Student: How does the starting design sit on its target, a putative Fis family transcriptional regulator from Shewanella?

Target sequence: MKKSDKKIEHNIREALTQVCETALENVEGFEWLTHRVHYGNVAGSIQITCVFGSSSELSSAKSAQHDEYLYQLIKLALSSIDIDIKDIKRHVSFECEDPYTKSKRTLCDVSDLA

Starting binder sequence: SNPMEEMIREKIIRWYRRKGLEVESMEVELAFTREEGGYLYIYFDAFVRLKGEEDEVYPFIMIFRVDLKTGKYELLN

Co-folded model of the target and the binder:
């Protein structure tokens, strides 16, 4: 990986971290995202997958137009690092983690970290 | 391995398994932390390679929140 590719990847991760934080606060059922990119054509190749906890939460989010919200949030975040996407919907997909039930959150104690 | 990294690995591996995919390797790195309002937020990058497509890396952003008053923590995503 070239030095310039590492900087671009770092900037993408920072921008998408802000998307993730904002989505966790404002989009019920949103859990995480991942991306892939080819450094020879960043704007043309970037693909972001947004994952919801369940299919019912994803359905509810689409009914509330949270998919449109996420499209714009991601587009703006990428634009802030000079990645201009013309058709953001070609670059973002939505999936769910569990079609039946949401995974339980686990509350742990820092003493487990030693 | 530490429990935070184990939680990340389990969640991501399970998600790929449901899609019919197998994780070949995963590198989990602390990215940064920030403190806000009595909470410590711990950000990890997880870099995943899938079996059969090892030339592709899939980064995940995983966020823990630690309540500094109680010493309890949880994975937010």
């Amino acid at each position: 990986m070239k030095k310039s590719d590492k900087k671009i990847e770092h900037n993408i991760r920072e921008a998408l971290t802000q998307v993730c934080e904002t989505a966790l606060e404002n989009v019920e059922g949103f859990e995480w995202l991942t991306h892939r990119v080819h450094y020879g054509n960043v704007a043309g190749s970037i693909q972001i997958t947004c994952v919801f906890g369940s299919s019912s939460e994803l359905s509810s989010a689409k009914s509330a137009q949270h998919d449109e919200y996420l499209y714009q949030l991601i587009k703006l975040a990428l634009s802030s690092i000079d990645i201009d996407i013309k058709d953001i919907k070609r670059h973002v997909s939505f999936e769910c983690e569990d079609p039946y039930t949401k995974s339980k959150r686990t509350l742990c104690d820092v003493s487990d970290l030693a | 391995s530490n429990p935070m990294e184990e939680m990340i690995r389990e969640k991501i591996i399970r998600w790929y398994r449901r899609k019919g995919l197998e994780v070949e390797s995963m590198e989990v790195e602390l990215a940064f932390t920030r403190e806000e309002g009595g909470y410590l937020y711990i950000y990890f990058d997880a870099f995943v390679r899938l079996k059969g497509e090892e030339d592709e890396v899939y980064p995940f952003i995983m966020i823990f929140r630690v309540d500094l008053k109680t010493g309890k923590y949880e994975l937010l995503n």

Tutor: The structures and binding effects discussed here are all computed, not measured. This 77-residue minibinder lays its first helix against target W32, V51 and nearby acidic residues. Its sheet covers the target helix bearing R13, T17 and E21, with the third strand running beside target T34 to R36 and the fourth pairing with target C108 and V110. Each step is compared with the template, the best design so far.

Student: Binder P59 rests on target H35, and its backbone hydrogen-bonds to target T34. What does P to M at position 59 do?

Tutor: It is predicted to be advantageous, and M59 enters the template. Methionine keeps those contacts, reaches target R13 and adds a backbone hydrogen bond with H35. Proline has no amide hydrogen to donate, so replacing it probably lets the strands pair more fully. Nearby, binder E56 now meets target H38.

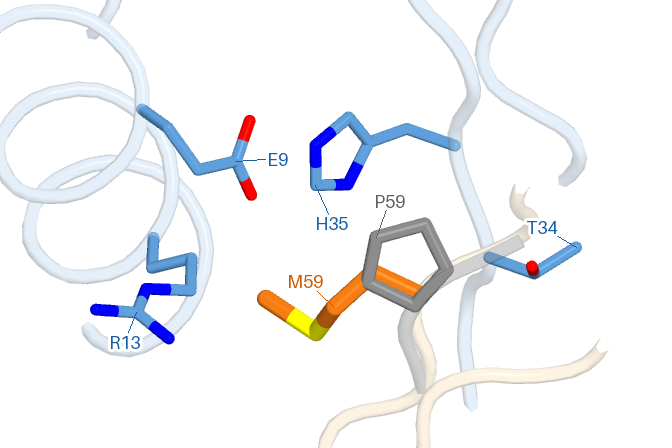
P to M at position 59 beside target R13, T34 and H35, with the old side chain gray, the new one orange and target residues blue. Only one of the repeated predictions is pictured each time, with dashes for its possible hydrogen bonds; the description keeps to bonds found in a majority of the models.

Student: Binder Y58 lies against target R36. What about Y to F at position 58?

Tutor: This is predicted to be tolerated, with no real change, so the template keeps tyrosine. Phenylalanine also lies against R36, which suggests that the hydroxyl adds little.

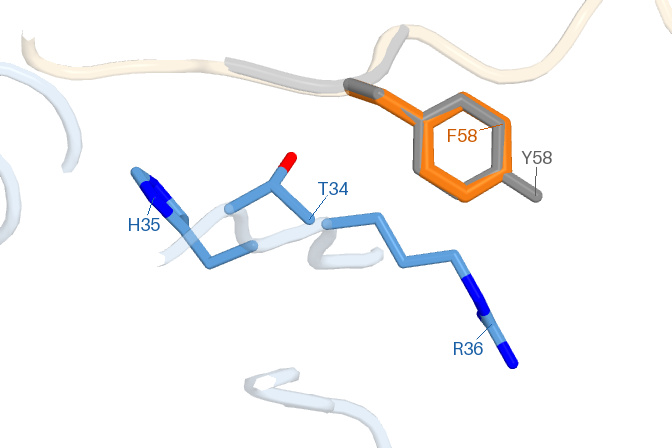
Y to F at position 58, near target T34, H35 and R36.

Student: Suppose R to Y at position 34 comes with Y to L at position 58. Binder R34 forms a salt bridge with target E21, and Y58 touches target R36.

Tutor: The pair is predicted to be severely damaging. Binder Y34 finds no lasting partner, while L58 still touches R36. Losing the charge pair may hurt, as may losing the flat ring against arginine, but their shares cannot be separated.

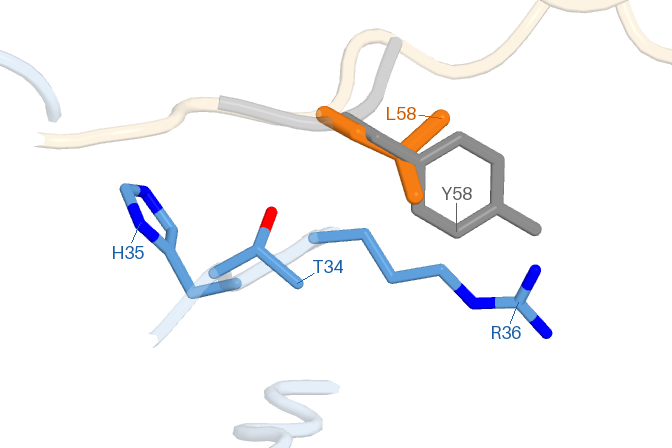
Y to L at position 58, near target T34, H35 and R36.

Student: Binder Y43 covers target T17 and E21 and hydrogen-bonds to E21. How does Y to S at position 43 fare?

Tutor: The substitution is predicted to be damaging. Serine only grazes T17 and no longer reaches E21, and contacts elsewhere shift. It is probably too short to provide the cover and hydrogen bond that tyrosine offers this helix.

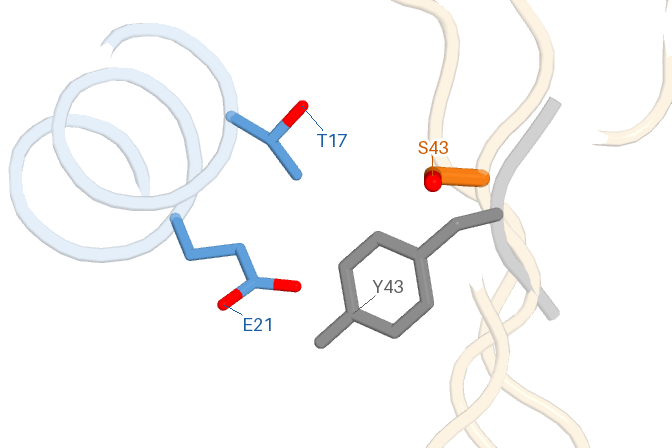
Y to S at position 43, facing target T17 and E21.

Student: Take W to P at position 15 with F to W at position 47. In this template, binder W15 sits against target W32, V51 and E97, while F47 has no steady partner.

Tutor: Together they are predicted to be severely damaging. The binder cannot be placed on the target with confidence, so there are no new contacts to read. Proline could disrupt the first helix as well as removing a broad ring, although this step alone cannot assign blame.

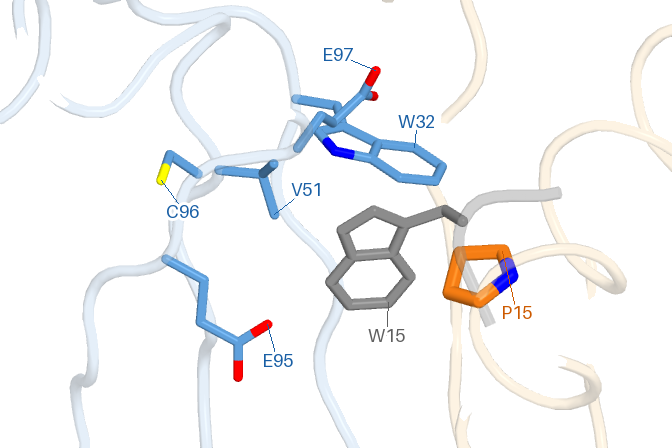
W to P at position 15, with target W32, V51, E95 and E97.

Student: What about E to I at position 56 plus M to V at position 59? Binder E56 touches and hydrogen-bonds to target H38. M59 contacts target R13 and H35, with backbone bonds to T34 and H35.

Tutor: This combination is predicted to be strongly advantageous, and both substitutions are carried forward. I56 settles against target R36, while V59 keeps the partners methionine had. Isoleucine may suit the hydrocarbon stretch of arginine, and valine generally favors strands, but neither can be credited alone.

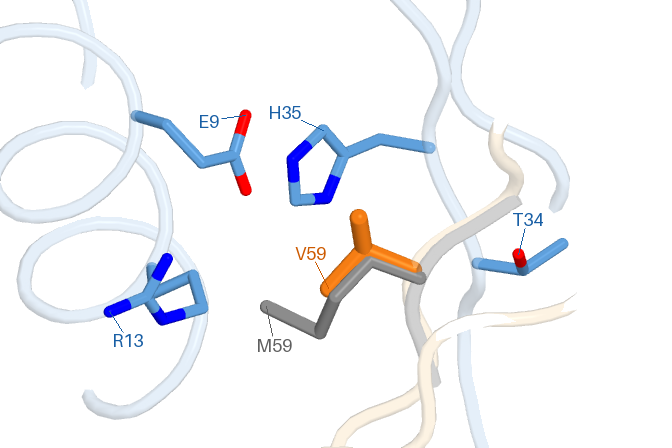
M to V at position 59, beside target R13, T34 and H35.

Student: Binder D45 leans on target R13 and forms a salt bridge with it. What happens with D to W at position 45?

Tutor: It is predicted to be tolerated, leaving the template unchanged. Tryptophan spreads across target H10, R13 and E14 and hydrogen-bonds to T17. That wider cover may offset the lost charge pair.

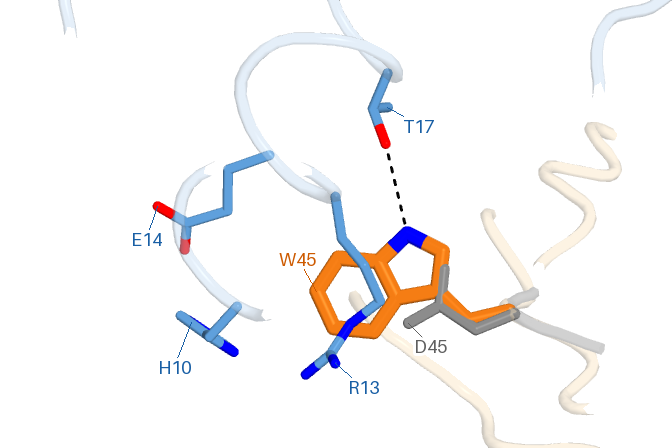
D to W at position 45, with target H10, R13, E14 and T17.

Student: And V in place of the binder tryptophan that touches target W32, V51 and E97, that is, W to V at position 15?

Tutor: That is predicted to be severely damaging. Valine reaches only W32, and binder K11 and R18 lose polar links to target E31 and E97, respectively. A small branched residue probably leaves this patch underfilled, and it also suits a helix less well.

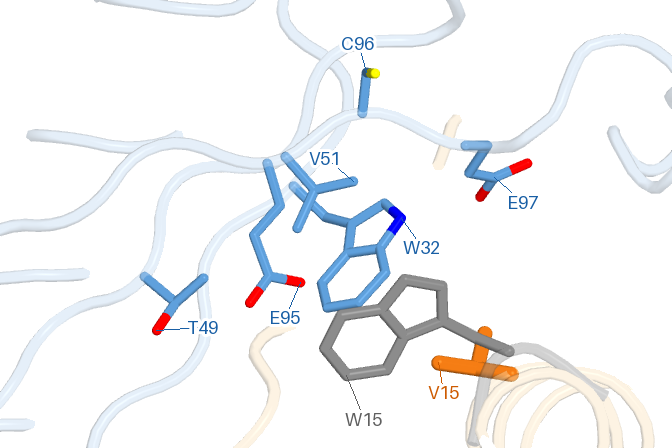
W to V at position 15, with target W32, V51, E95 and E97.

Student: With binder W15 on those same partners, how does W to Y at position 15 compare?

Tutor: Tyrosine is predicted to be tolerated, though the template retains tryptophan. It covers target W32 and V51 and hydrogen-bonds to E95. Set beside valine and proline, this suggests that the site needs a large aromatic ring.

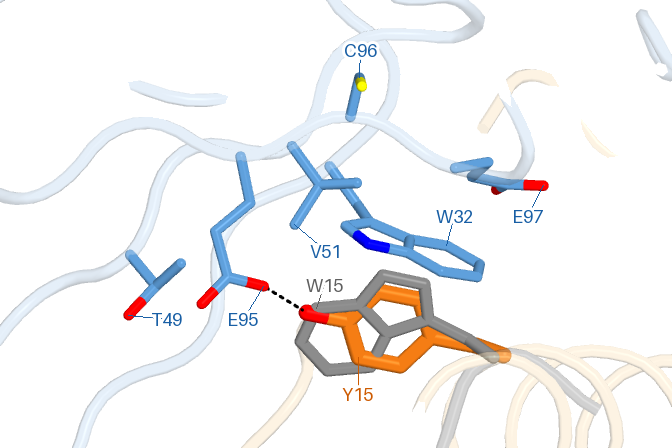
W to Y at position 15, with target W32, V51, E95 and E97.

Student: Consider V to K at position 59 with E to Q at position 74. Binder V59 touches target R13 and H35 and bonds to the neighboring strand through its backbone, while E74 rests on target L107.

Tutor: The pair is predicted to be severely damaging. K59 keeps the backbone bonds, leaves R13, and gains a salt bridge with target E9 and a hydrogen bond to target Y39. Q74 stays on L107. These contacts do not explain the loss. A positive charge near R13 may be unfavorable, or the acid at binder position 74 may matter.

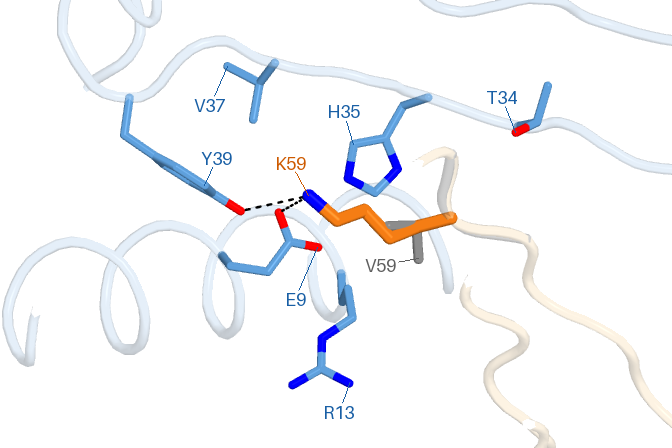
V to K at position 59, among target E9, R13, H35 and Y39.

Student: Binder P3 touches target L113. What does P to S at position 3 do?

Tutor: It is predicted to be tolerated and is not adopted. Serine hydrogen-bonds to the backbone of target D112, perhaps an even trade for the small nonpolar contact.

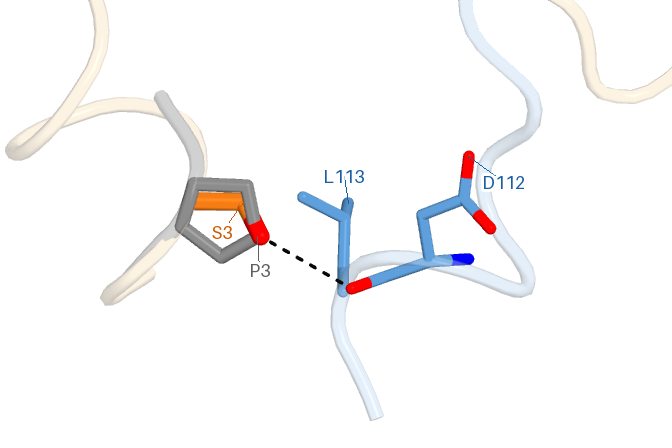
P to S at position 3, near target D112 and L113.

Student: In the current template, binder F47 lies on target R13. What about F to W at position 47 by itself?

Tutor: Alone, it is predicted to be tolerated, and the template stays as it is. The larger ring keeps R13 and extends to target E9. This points to proline as the likelier cause of the earlier paired loss, although the template has changed since.

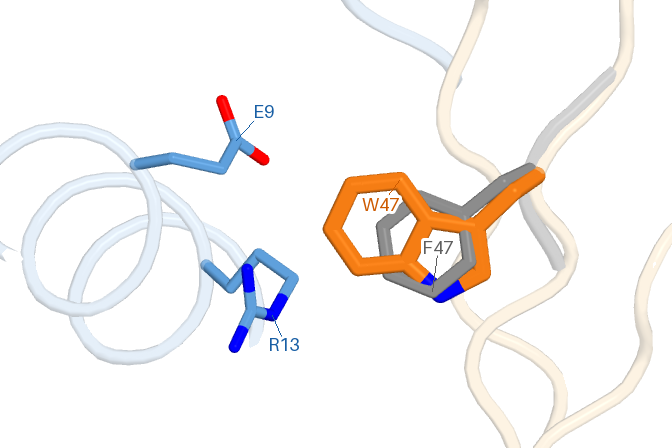
F to W at position 47, beside target E9 and R13.

Student: Binder N2 makes no lasting contact with the target. How about N to Q at position 2?

Tutor: Glutamine is predicted to be tolerated, without earning a place in the template. It has no steady partner either, so the similar amide probably changes little.

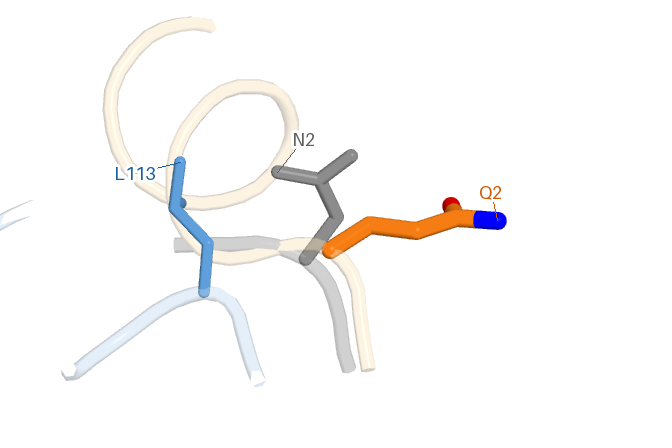
N to Q at position 2, with target L113.

Student: What follows from V to T at position 59, where binder valine meets target R13, T34 and H35?

Tutor: The exchange is predicted to be tolerated, and valine stays. Threonine preserves the same packing and backbone bonds, probably because it shares valine's branched shape and preference for strands.

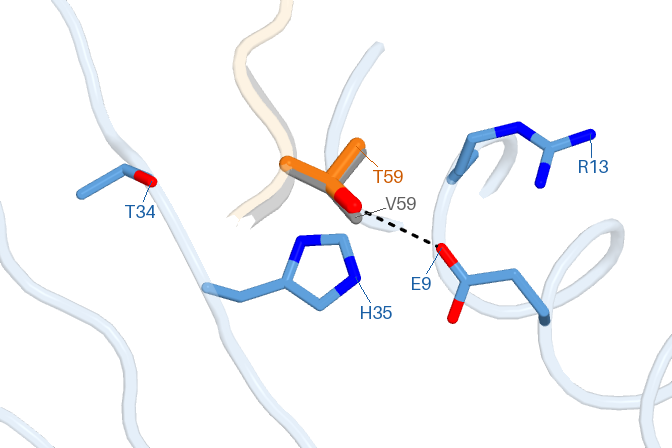
V to T at position 59, beside target R13, T34 and H35.

Student: Binder I61 nestles against target L16 and T17. What is the effect of I to L at position 61?

Tutor: It is predicted to be damaging. Leucine keeps those partners and also reaches target L33, so the contacts do not account for the result. Isoleucine branches closer to the backbone, which may better suit the strand or the available space.

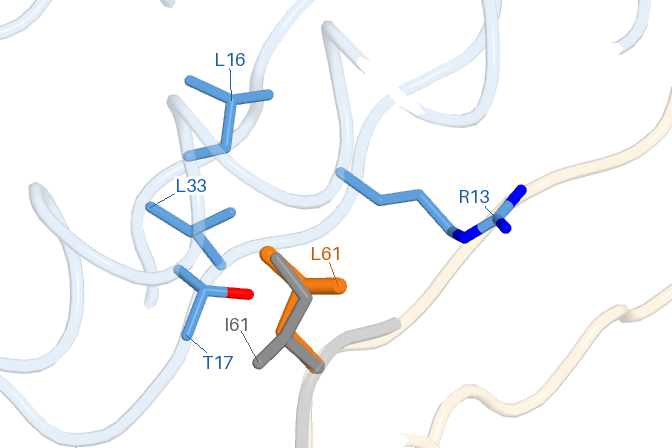
I to L at position 61, with target L16, T17 and L33.

Student: Binder K72 touches target L107 and D109, forming a salt bridge with D109. What about K to L at position 72?

Tutor: This substitution is predicted to be advantageous, so L72 joins the template. Leucine rests against D109 without the salt bridge, and the contacts offer no clear reason for the gain. Exposed charge pairs often contribute little, and a less flexible side chain may settle more easily here.

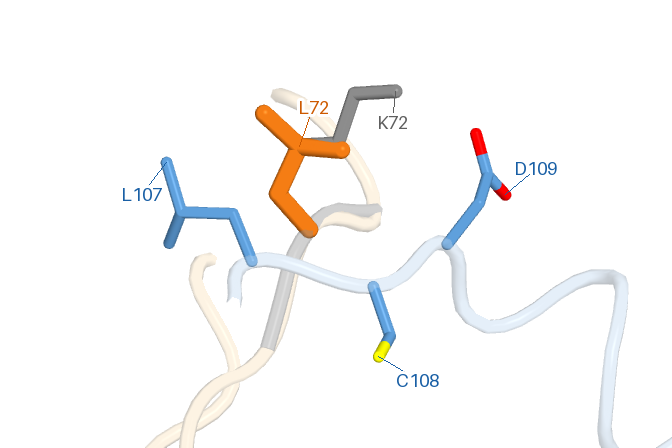
K to L at position 72, beside target L107, C108 and D109.

Student: Binder R18 has a salt bridge with target E97. How does R to S at position 18 fare?

Tutor: It is predicted to be tolerated, and the template keeps arginine. Serine touches target T101, and binder R14 gains a hydrogen bond to that residue's backbone, possibly making up for the lost bridge.

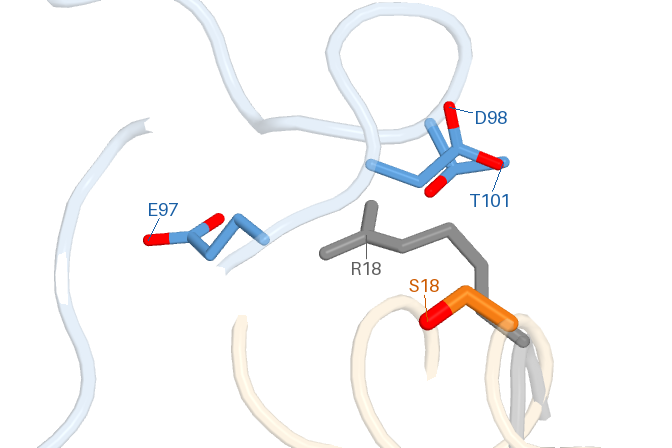
R to S at position 18, near target E97, D98 and T101.

Student: Suppose Y to R at position 43 accompanies Y to A at position 73. Binder Y43 engages target T17 and E21. Y73 covers target C108, D109, V110 and L113, with a backbone bond to C108.

Tutor: Together these are predicted to be damaging. R43 hydrogen-bonds to T17 and pairs with target E14, but leaves E21 and approaches the positive target R13. A73 keeps its backbone bond, yet its side chain touches only V110. Repulsion, lost aromatic cover or both could be responsible.

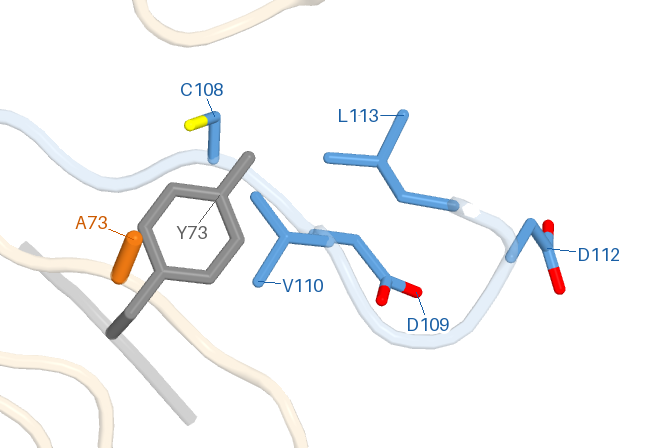
Y to A at position 73, with target C108, D109, V110 and L113.

Student: What does I to L at position 61 do now that the template carries L72? Binder I61 still sits against target L16 and T17.

Tutor: Again it is predicted to be damaging. Leucine adds target L33 as before, while binder N77 loses touch with target E31. The same result in both templates suggests a real preference for isoleucine's shape in the predictions.

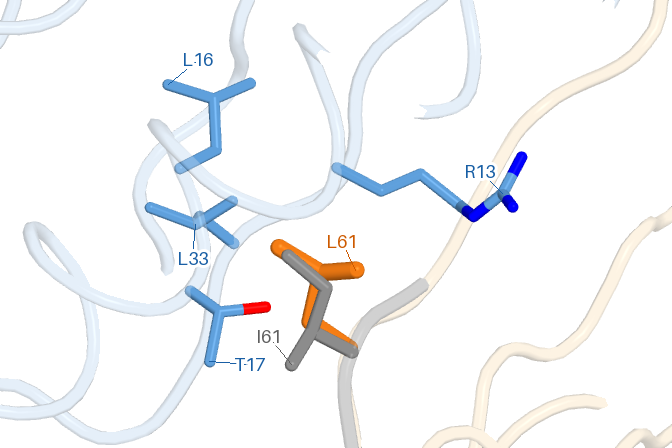
I to L at position 61 in the L72 template, with target L16, T17 and L33.

Student: Which design comes out best overall?

Tutor: It is the one with E to I at position 56, P to V at position 59 and K to L at position 72. It is predicted to be strongly advantageous relative to the start, and its interface is modelled with confidence.

Final binder sequence: SNPMEEMIREKIIRWYRRKGLEVESMEVELAFTREEGGYLYIYFDAFVRLKGEEDIVYVFIMIFRVDLKTGLYELLN

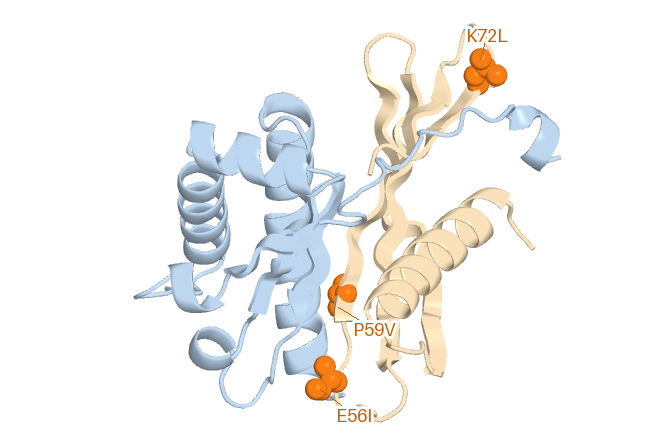
The whole final complex, with the target pale blue, the binder pale orange and side chains that differ from the start as orange spheres.

Student: So what does this target want from a binder?

Tutor: The predictions favor a large aromatic residue, tryptophan or tyrosine, at binder position 15 against target W32 and V51. At binder position 59 they favor an uncharged residue whose backbone can pair with target H35, with valine and threonine about equal. They also favor tyrosine at binder position 43 over target T17 and E21, isoleucine at 61 against target L16 and T17, and leucine at 72 beside target D109. Isoleucine at binder position 56, against target R36, is supported only together with V59. Binder positions 2, 3, 18, 45 and 47 allow some variation, and 58 accepts tyrosine or phenylalanine.

The predictions argue against valine or proline at binder position 15, serine at 43, proline at 59 and leucine at 61. Lysine at 59, leucine at 58, arginine at 43 and the removal of binder R34, Y73 or E74 call for caution, though each appears only in a damaging pair. Overall, the predictions favor paired backbones and well-fitting side chains, and an extra contact or salt bridge is no guarantee of a gain.